# Designing a minibinder against a gene transfer agent family protein

Glycine-rich loops pose an awkward chemical problem: they offer few side chains to grip, and their exposed backbone is already well served by water. The site here, on a gene transfer agent family protein from Paracoccaceae, mixes such loops with hydrophobic side chains and charges of both signs. An 87-residue minibinder has to make covering this patchwork worth the cost of displacing that water.

Target sequence: MAGAVDLVWPGGENAFRLGIGELQALQTATGMGPEHLLGLLQLGSWKVEQLEAILRNGLIGGGMEKAEATRLIRQTFSRGFGVALFKPACIQIMQAALYGPEDDPVGELSAVPETVPPDLNTDDGASAASTDLAP

Starting binder: DMERFRAILEALKTGDPAEKRRLVRELHKVAVEAHDELMASEEKGSPEGKKRKSQYNQIMGTVMEFANTPDPSEEEIRLRKLLEELV

Co-folded model of the target and the binder:
Amino acid sequence: MAGAVDLVWPGGENAFRLGIGELQALQTATGMGPEHLLGLLQLGSWKVEQLEAILRNGLIGGGMEKAEATRLIRQTFSRGFGVALFKPACIQIMQAALYGPEDDPVGELSAVPETVPPDLNTDDGASAASTDLAP
Amino acid sequence: DMERFRAILEALKTGDPAEKRRLVRELHKVAVEAHDELMASEEKGSPEGKKRKSQYNQIMGTVMEFANTPDPSEEEIRLRKLLEELV
Repeated sequence: MAGAVDLVWPGGENAFRLGIGELQALQTATGMGPEHLLGLLQLGSWKVEQLEAILRNGLIGGGMEKAEATRLIRQTFSRGFGVALFKPACIQIMQAALYGPEDDPVGELSAVPETVPPDLNTDDGASAASTDLAP
Repeated sequence: DMERFRAILEALKTGDPAEKRRLVRELHKVAVEAHDELMASEEKGSPEGKKRKSQYNQIMGTVMEFANTPDPSEEEIRLRKLLEELV
């Protein structure tokens, strides 16, 4: 799947991907934009629920059923692992979503969330649609 | 099980890159199993148990870095050191 990364993490080995829908769910869950969240991870100012949200939404975007992802996250976080073990995978997931693992996803799906829908020509005057990210 | 950790340590010293990646994934499973066994035991709260939990967590963390890195030379060095300290 374009934009997915396969990672080994405390819960096993899984595909993770944050598409636009997953990024929006993540913003709702954490209350912050994706670049802000990545910065907190890199600075060590993260919260446990942020790690959980990144992993859960990444599993869903990587193809896992929502209920299965929720169970896997609950089970894995309950095993007594050091919570910081989850952070490196979260950083890699966020970096792949924001900067791509090399190639961005095929333009049909990714380009639509980054621009207005094709049938709303007057909105094409605005370059950003659902994300308000500054480089 | 120290025997499994020792066997993987010895094999890491001489394996080619593909074999090392297989060993690292095996090591992940072994470390997770050892961690679970410790957490289910009466010794988890003892000084020895706490040290062992820390060692397993460090091994698991380094294993994941190795597995997720295209060129894991530094990760291999750290992993061997951690295993040498464990066994």

Every structure and outcome below is a model's prediction, and none has been tested at the bench.

The binder meets the site with its second and third helices. They face a stretch of strand and loop from target L7 to E13, and a region running from helical R79 through the G80, F81 and G82 loop to helical L85. Each mutant carries one binder edit and is compared with the parent, meaning the best design so far.

1. Carrying M60W, the binder is predicted to form a far weaker interaction with the target than the parent does. M60, on helix 3, lies against target F81 and L85, whereas with tryptophan the model cannot place the binder with any confidence. Methionine is slim and flexible, so a plausible reading is that the rigid indole does not fit the same space. Without a reliable structure, that remains a guess. M60 stays.

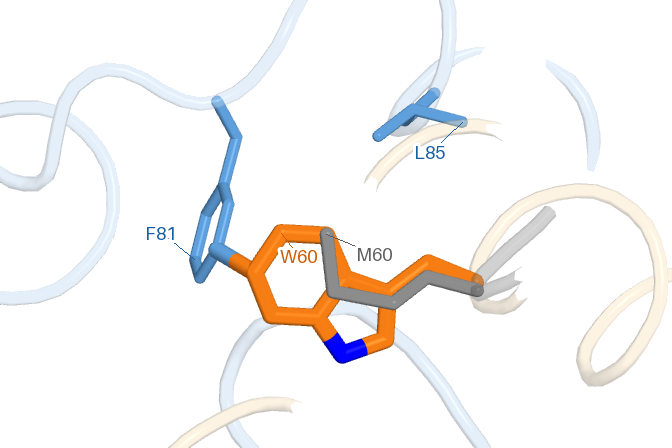
M60W beside target F81 and L85, with the old side chain in gray, the new one in orange and target residues in blue. Dashes in these pictures mark polar contacts in a single prediction; the text goes by what most predictions agree on, which may be fewer bonds.

2. Bottom line on R25V: poorer predicted binding. R25, on helix 2, forms a salt bridge with target E13, while valine makes no lasting contact with the target. A short hydrocarbon has neither the reach nor the charge to engage a carboxylate, which probably accounts for the loss. The parent keeps R25.

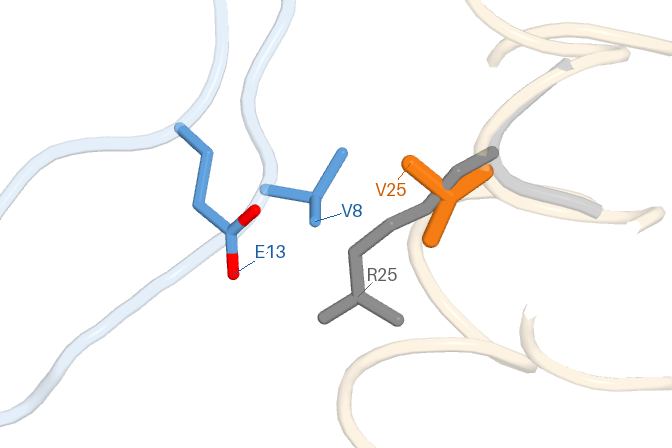
R25V with target V8 and E13.

3. If I had to sum up the prediction for H35F in a word, it'd be worse. H35, on helix 2, rests against target G80 and F81, and phenylalanine does too. However, binder K53 loses its hydrogen bond to the backbone of target G80. Keeping a flat ring is apparently not enough, and histidine's smaller size or polar nitrogens may matter beside this loop. The edit is dropped.

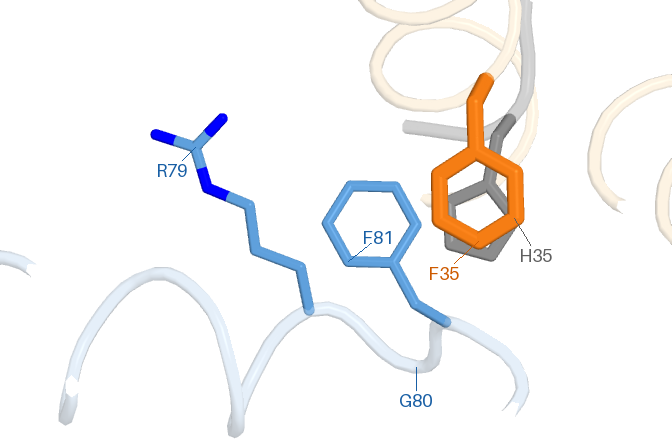
H35F with target R79, G80 and F81.

4. With K53Y, the modelled interaction is far stronger than the parent's. K53, on helix 3, hydrogen-bonds to the backbone of target G80, and tyrosine reaches the backbone of G82 as well. Helix 2 also engages more closely: binder H28 meets target P10, binder V32 meets target F81, and binder H35 hydrogen-bonds to the backbone of target R79.

Notice that the edit does several things together. It alters hydrogen bonding, adds hydrophobic surface and removes a positive charge from the neighborhood of target R79. One comparison cannot tell these contributions apart. This mutant becomes the parent.

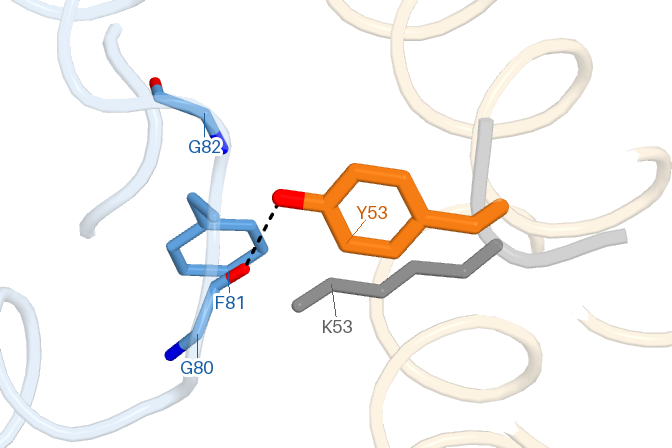
K53Y with target G80, F81 and G82.

5. Bottom line on E48K: predicted binding is essentially unaffected. Position 48 is on helix 3, and neither glutamate nor lysine there keeps contact with the target. Binder H28 loses its contact with target P10, at no evident cost. Even a charge reversal can pass unnoticed when the side chain has no partner across the interface. The parent is unchanged.

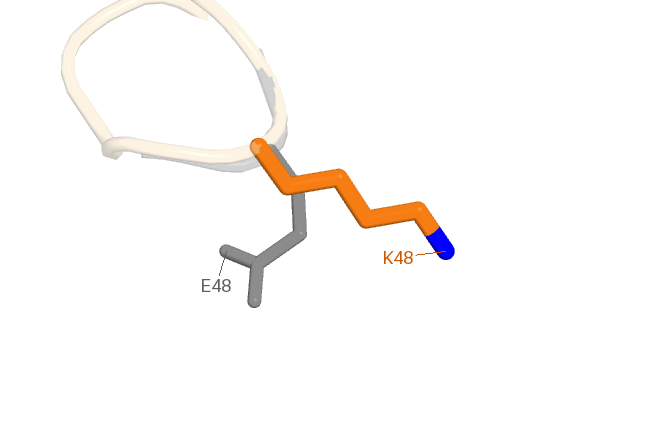
E48K, with no target residue near enough to be drawn.

6. In a word, the prediction for R52L is better. Neither arginine nor leucine at this helix 3 position has a persistent contact with the target, so the effect appears indirect. Binder V32 and H35 now lie against target R79, and binder N68 against target V8, while binder M64 parts from target L85.

Leucine favors helices and may help the binder settle, or shedding a positive charge may ease the approach to target R79. The contacts do not establish either explanation. R52L joins K53Y in the new parent.

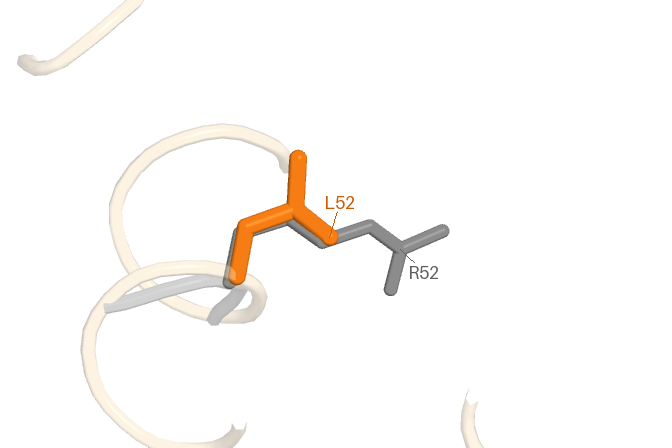
R52L, with no target residue close enough to appear.

7. Carrying R25H, the binder is expected to hold the target more weakly than the parent does. Histidine hydrogen-bonds to target E13 and touches target V8, but the salt bridge is gone. Binder V32 and H35 also lose their packing against target R79, and binder N68 against target V8, although binder M64 regains target L85. Histidine is shorter than arginine and mostly uncharged at neutral pH, so its hydrogen bond seems a poor substitute for an ion pair. R25 is retained.

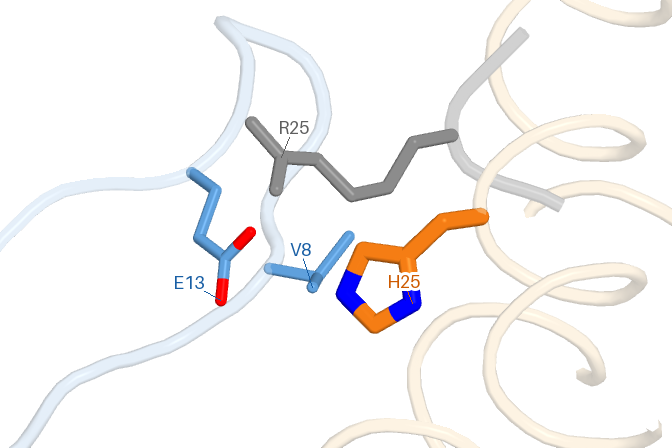
R25H with target V8 and E13.

8. Bottom line on H28L: poorer binding in the model. H28, on helix 2, sits against target V8 and P10 and hydrogen-bonds to the backbone of target W9. Leucine only grazes target V8, and the binder settles in a different position. Binder V32 and H35 lose their packing with target R79, and binder N57 with target L85, which binder M64 picks up.

Hydrophobic neighbors can make leucine look like a natural fit, but its side chain cannot hydrogen-bond. Histidine probably helps locate the helix by combining packing with a directional polar contact. H28 stays.

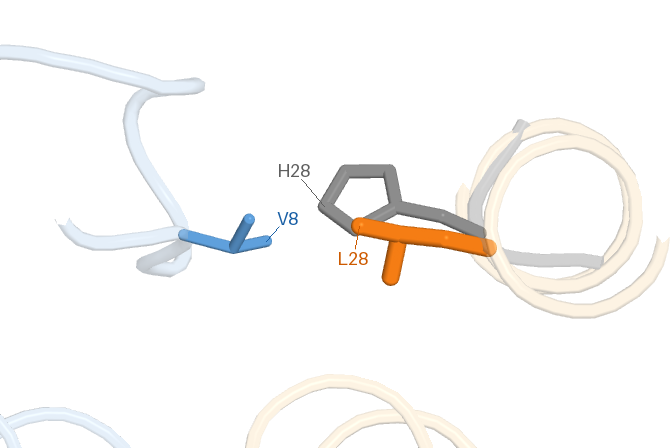
H28L with target V8, showing the old binder superimposed on the new pose.

9. My one-word summary of the prediction for N57G is worse. N57, on helix 3, hydrogen-bonds to the backbone of target G82 and leans against target L85. Glycine loses the bond and hardly reaches that leucine. Binder M60 also loses target L85 as binder M64 gains it, and the packing of binder V32 and H35 against target R79 disappears. Glycine both removes the amide and tends to destabilize helices, and either could contribute. The edit is discarded.

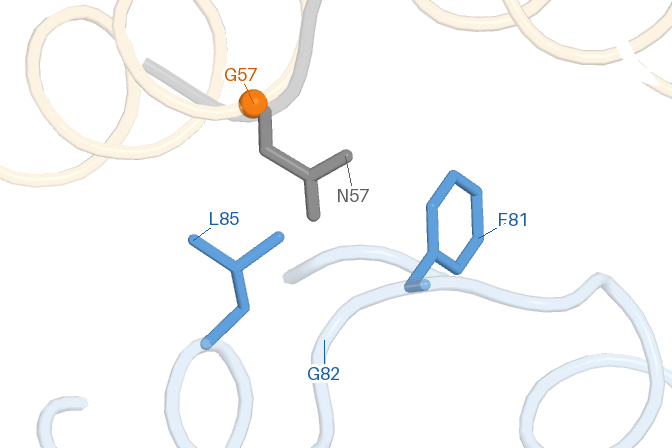
N57G with target F81, G82 and L85.

10. With H35T, the computed interaction is weaker than the parent's. In this parent, H35 touches target R79 and F81 and hydrogen-bonds to the R79 backbone. Threonine keeps only the F81 contact. New packing of binder D36 against target R79, and of binder Y53 against target G80, does not make up the difference. Threonine is polar, but probably too short to span what histidine covers, and its branched side chain is less comfortable in a helix. H35 remains.

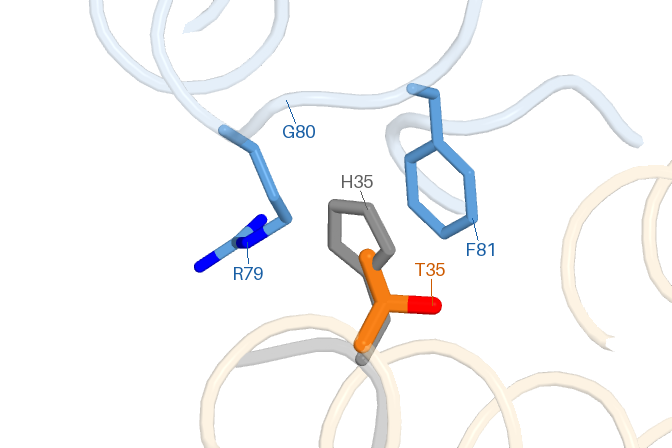
H35T with target R79, G80 and F81.

11. Bottom line on Y53H: little change in predicted binding. Histidine preserves tyrosine's hydrogen bond to the backbone of target G80 but not the one to G82. Binder H35 meanwhile gives up its hydrogen bond to target R79 and gains contact with target G80. The bond from position 53 to target G82 therefore looks dispensable, even though it arrived with a large improvement. A tie leaves Y53 in the parent.

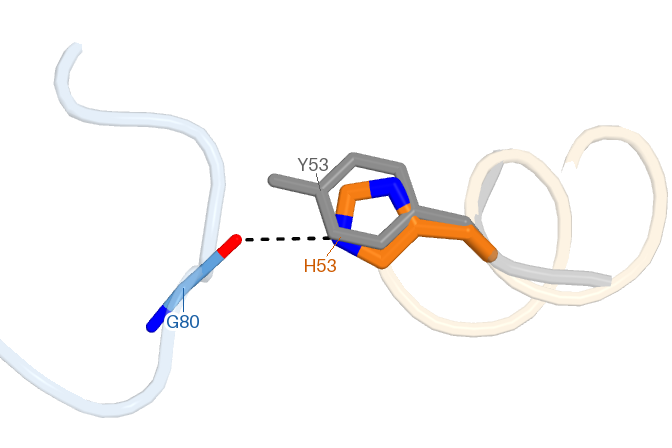
Y53H with target G80, showing the old binder overlaid on the new pose.

12. If I had to sum up the prediction for R25Q, it'd be much worse. Glutamine merely brushes target E13, where arginine makes a salt bridge. Binder H28 also loses its hydrogen bond to target W9, and binder V32 and H35 their packing with target R79, while binder M64 regains target L85. Valine, histidine and glutamine all fall short here, which suggests that a long, positively charged side chain anchors this end of helix 2. R25 stays.

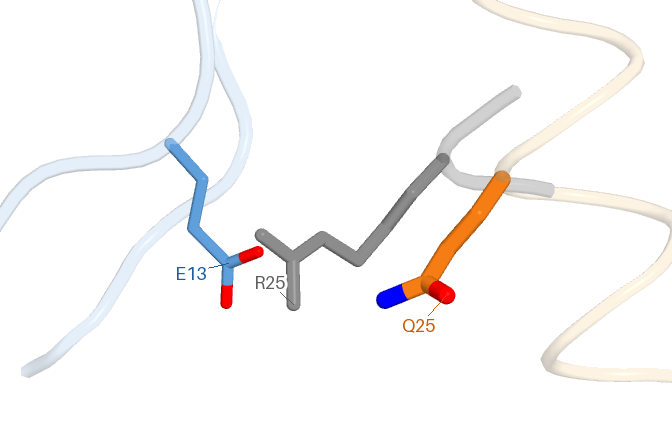
R25Q with target E13.

13. Carrying M64W, the binder forms a far weaker predicted interaction than the parent. M64, on helix 3, nestles against target V8, W9 and P10. Tryptophan keeps these partners and adds target L85, so locally it looks like a gain. Elsewhere, however, binder V32 and H35 lose their packing with target R79, and binder N68 with target V8. The bulky ring may prop the surfaces apart, a reminder to inspect the whole interface when judging a side chain. The parent keeps M64.

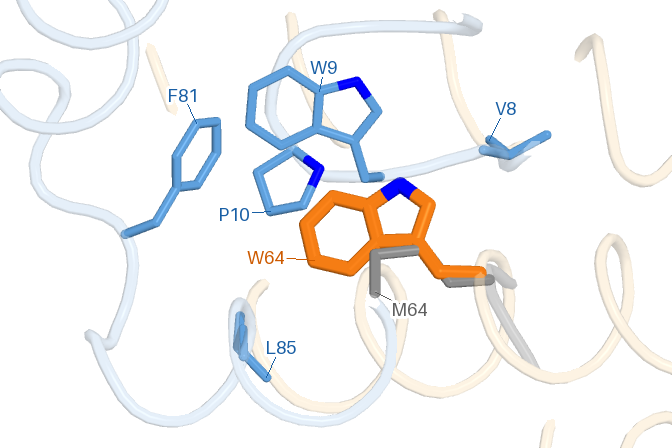
M64W with target V8, W9, P10, F81 and L85, showing the old binder superimposed on the new pose.

14. Bottom line on H35Q: much poorer predicted binding. Glutamine only skims target R79, G80 and F81, without histidine's backbone hydrogen bond or firm packing. Binder V32 loses target R79 and binder N68 its packing with target V8, while binder M64 regains target L85. Taken with phenylalanine and threonine, this suggests that neither a ring nor polarity suffices alone, and that the compact imidazole works by supplying both. H35 is kept.

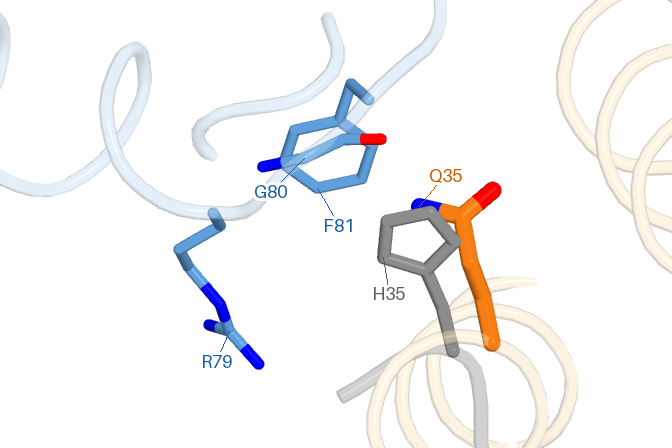
H35Q with target R79, G80 and F81.

15. In a word, the prediction for Y53M is neutral. Tyrosine's hydrogen bonds to target G80 and G82 vanish, and methionine finds no stable contact in their place. Binder H35 also trades its packing and hydrogen bond with target R79 for contact with target G80. The contacts do not explain why so much can go at so little cost, but they argue against crediting tyrosine's hydrogen bonds for the earlier gain. Y53 stays.

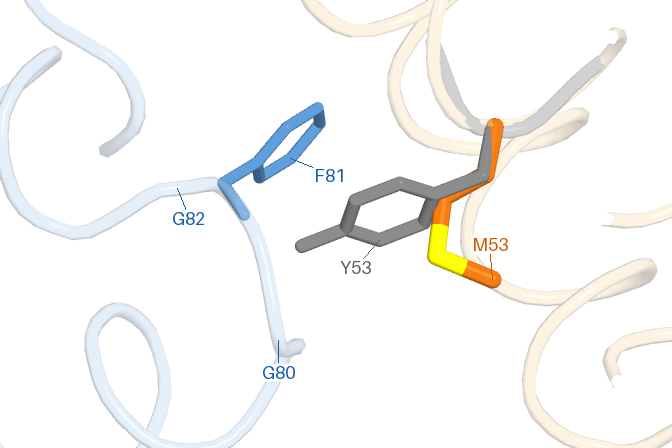
Y53M with target G80, F81 and G82.

16. With Y53L, the modelled interaction roughly matches the parent's. Leucine, like methionine, loses the bonds to target G80 and G82 and has no sustained target contact. Binder H35 again exchanges target R79 for G80, and binder D36 gains packing against target R79. Since histidine, methionine and leucine all tie with tyrosine, the benefit of K53Y may come mostly from removing lysine. That is an inference, especially as these ties all include R52L. The parent is unchanged.

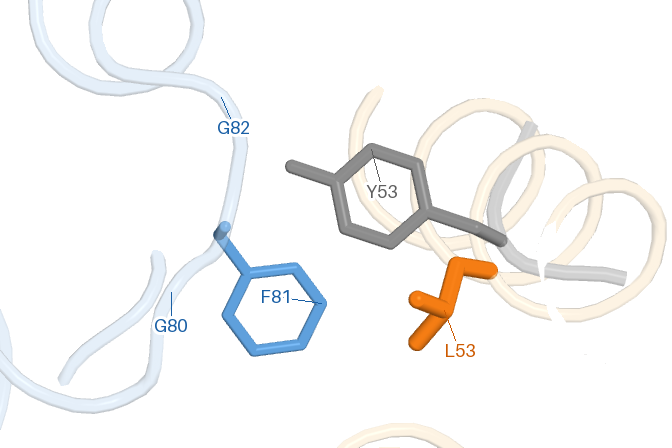
Y53L with target G80, F81 and G82.

The best design overall carries K53Y and R52L. It is predicted to bind far better than the starting design, and its interface is modelled with confidence.

Final binder: DMERFRAILEALKTGDPAEKRRLVRELHKVAVEAHDELMASEEKGSPEGKKLYSQYNQIMGTVMEFANTPDPSEEEIRLRKLLEELV

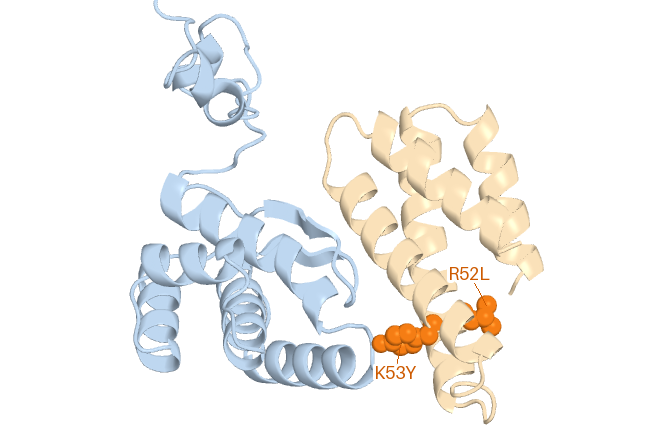
The whole final complex, with the target in pale blue, the binder in pale orange and the changed side chains at binder positions 52 and 53 as orange spheres.

What does this target want from a binder? On helix 2, the predictions favor arginine at 25 to pair with target E13, and histidines at 28 and 35 to combine packing with backbone hydrogen bonds at target W9 and R79. On helix 3, they favor asparagine at 57 for the target G82 backbone and L85, with flexible methionines at 60, against target F81 and L85, and at 64, against target V8, W9 and P10. Binder V32 and D36 near target R79, and binder A67 and N68 near target V8, complete the interface, though none of them is varied here.

The predictions also favor leucine over arginine at binder position 52 and tyrosine over lysine at 53, where histidine, methionine or leucine does about as well. Position 48 tolerates either charge. They argue against tryptophan at 60 or 64, glycine at 57, losing the charge at 25, and replacing either interface histidine with a side chain that offers only part of its chemistry.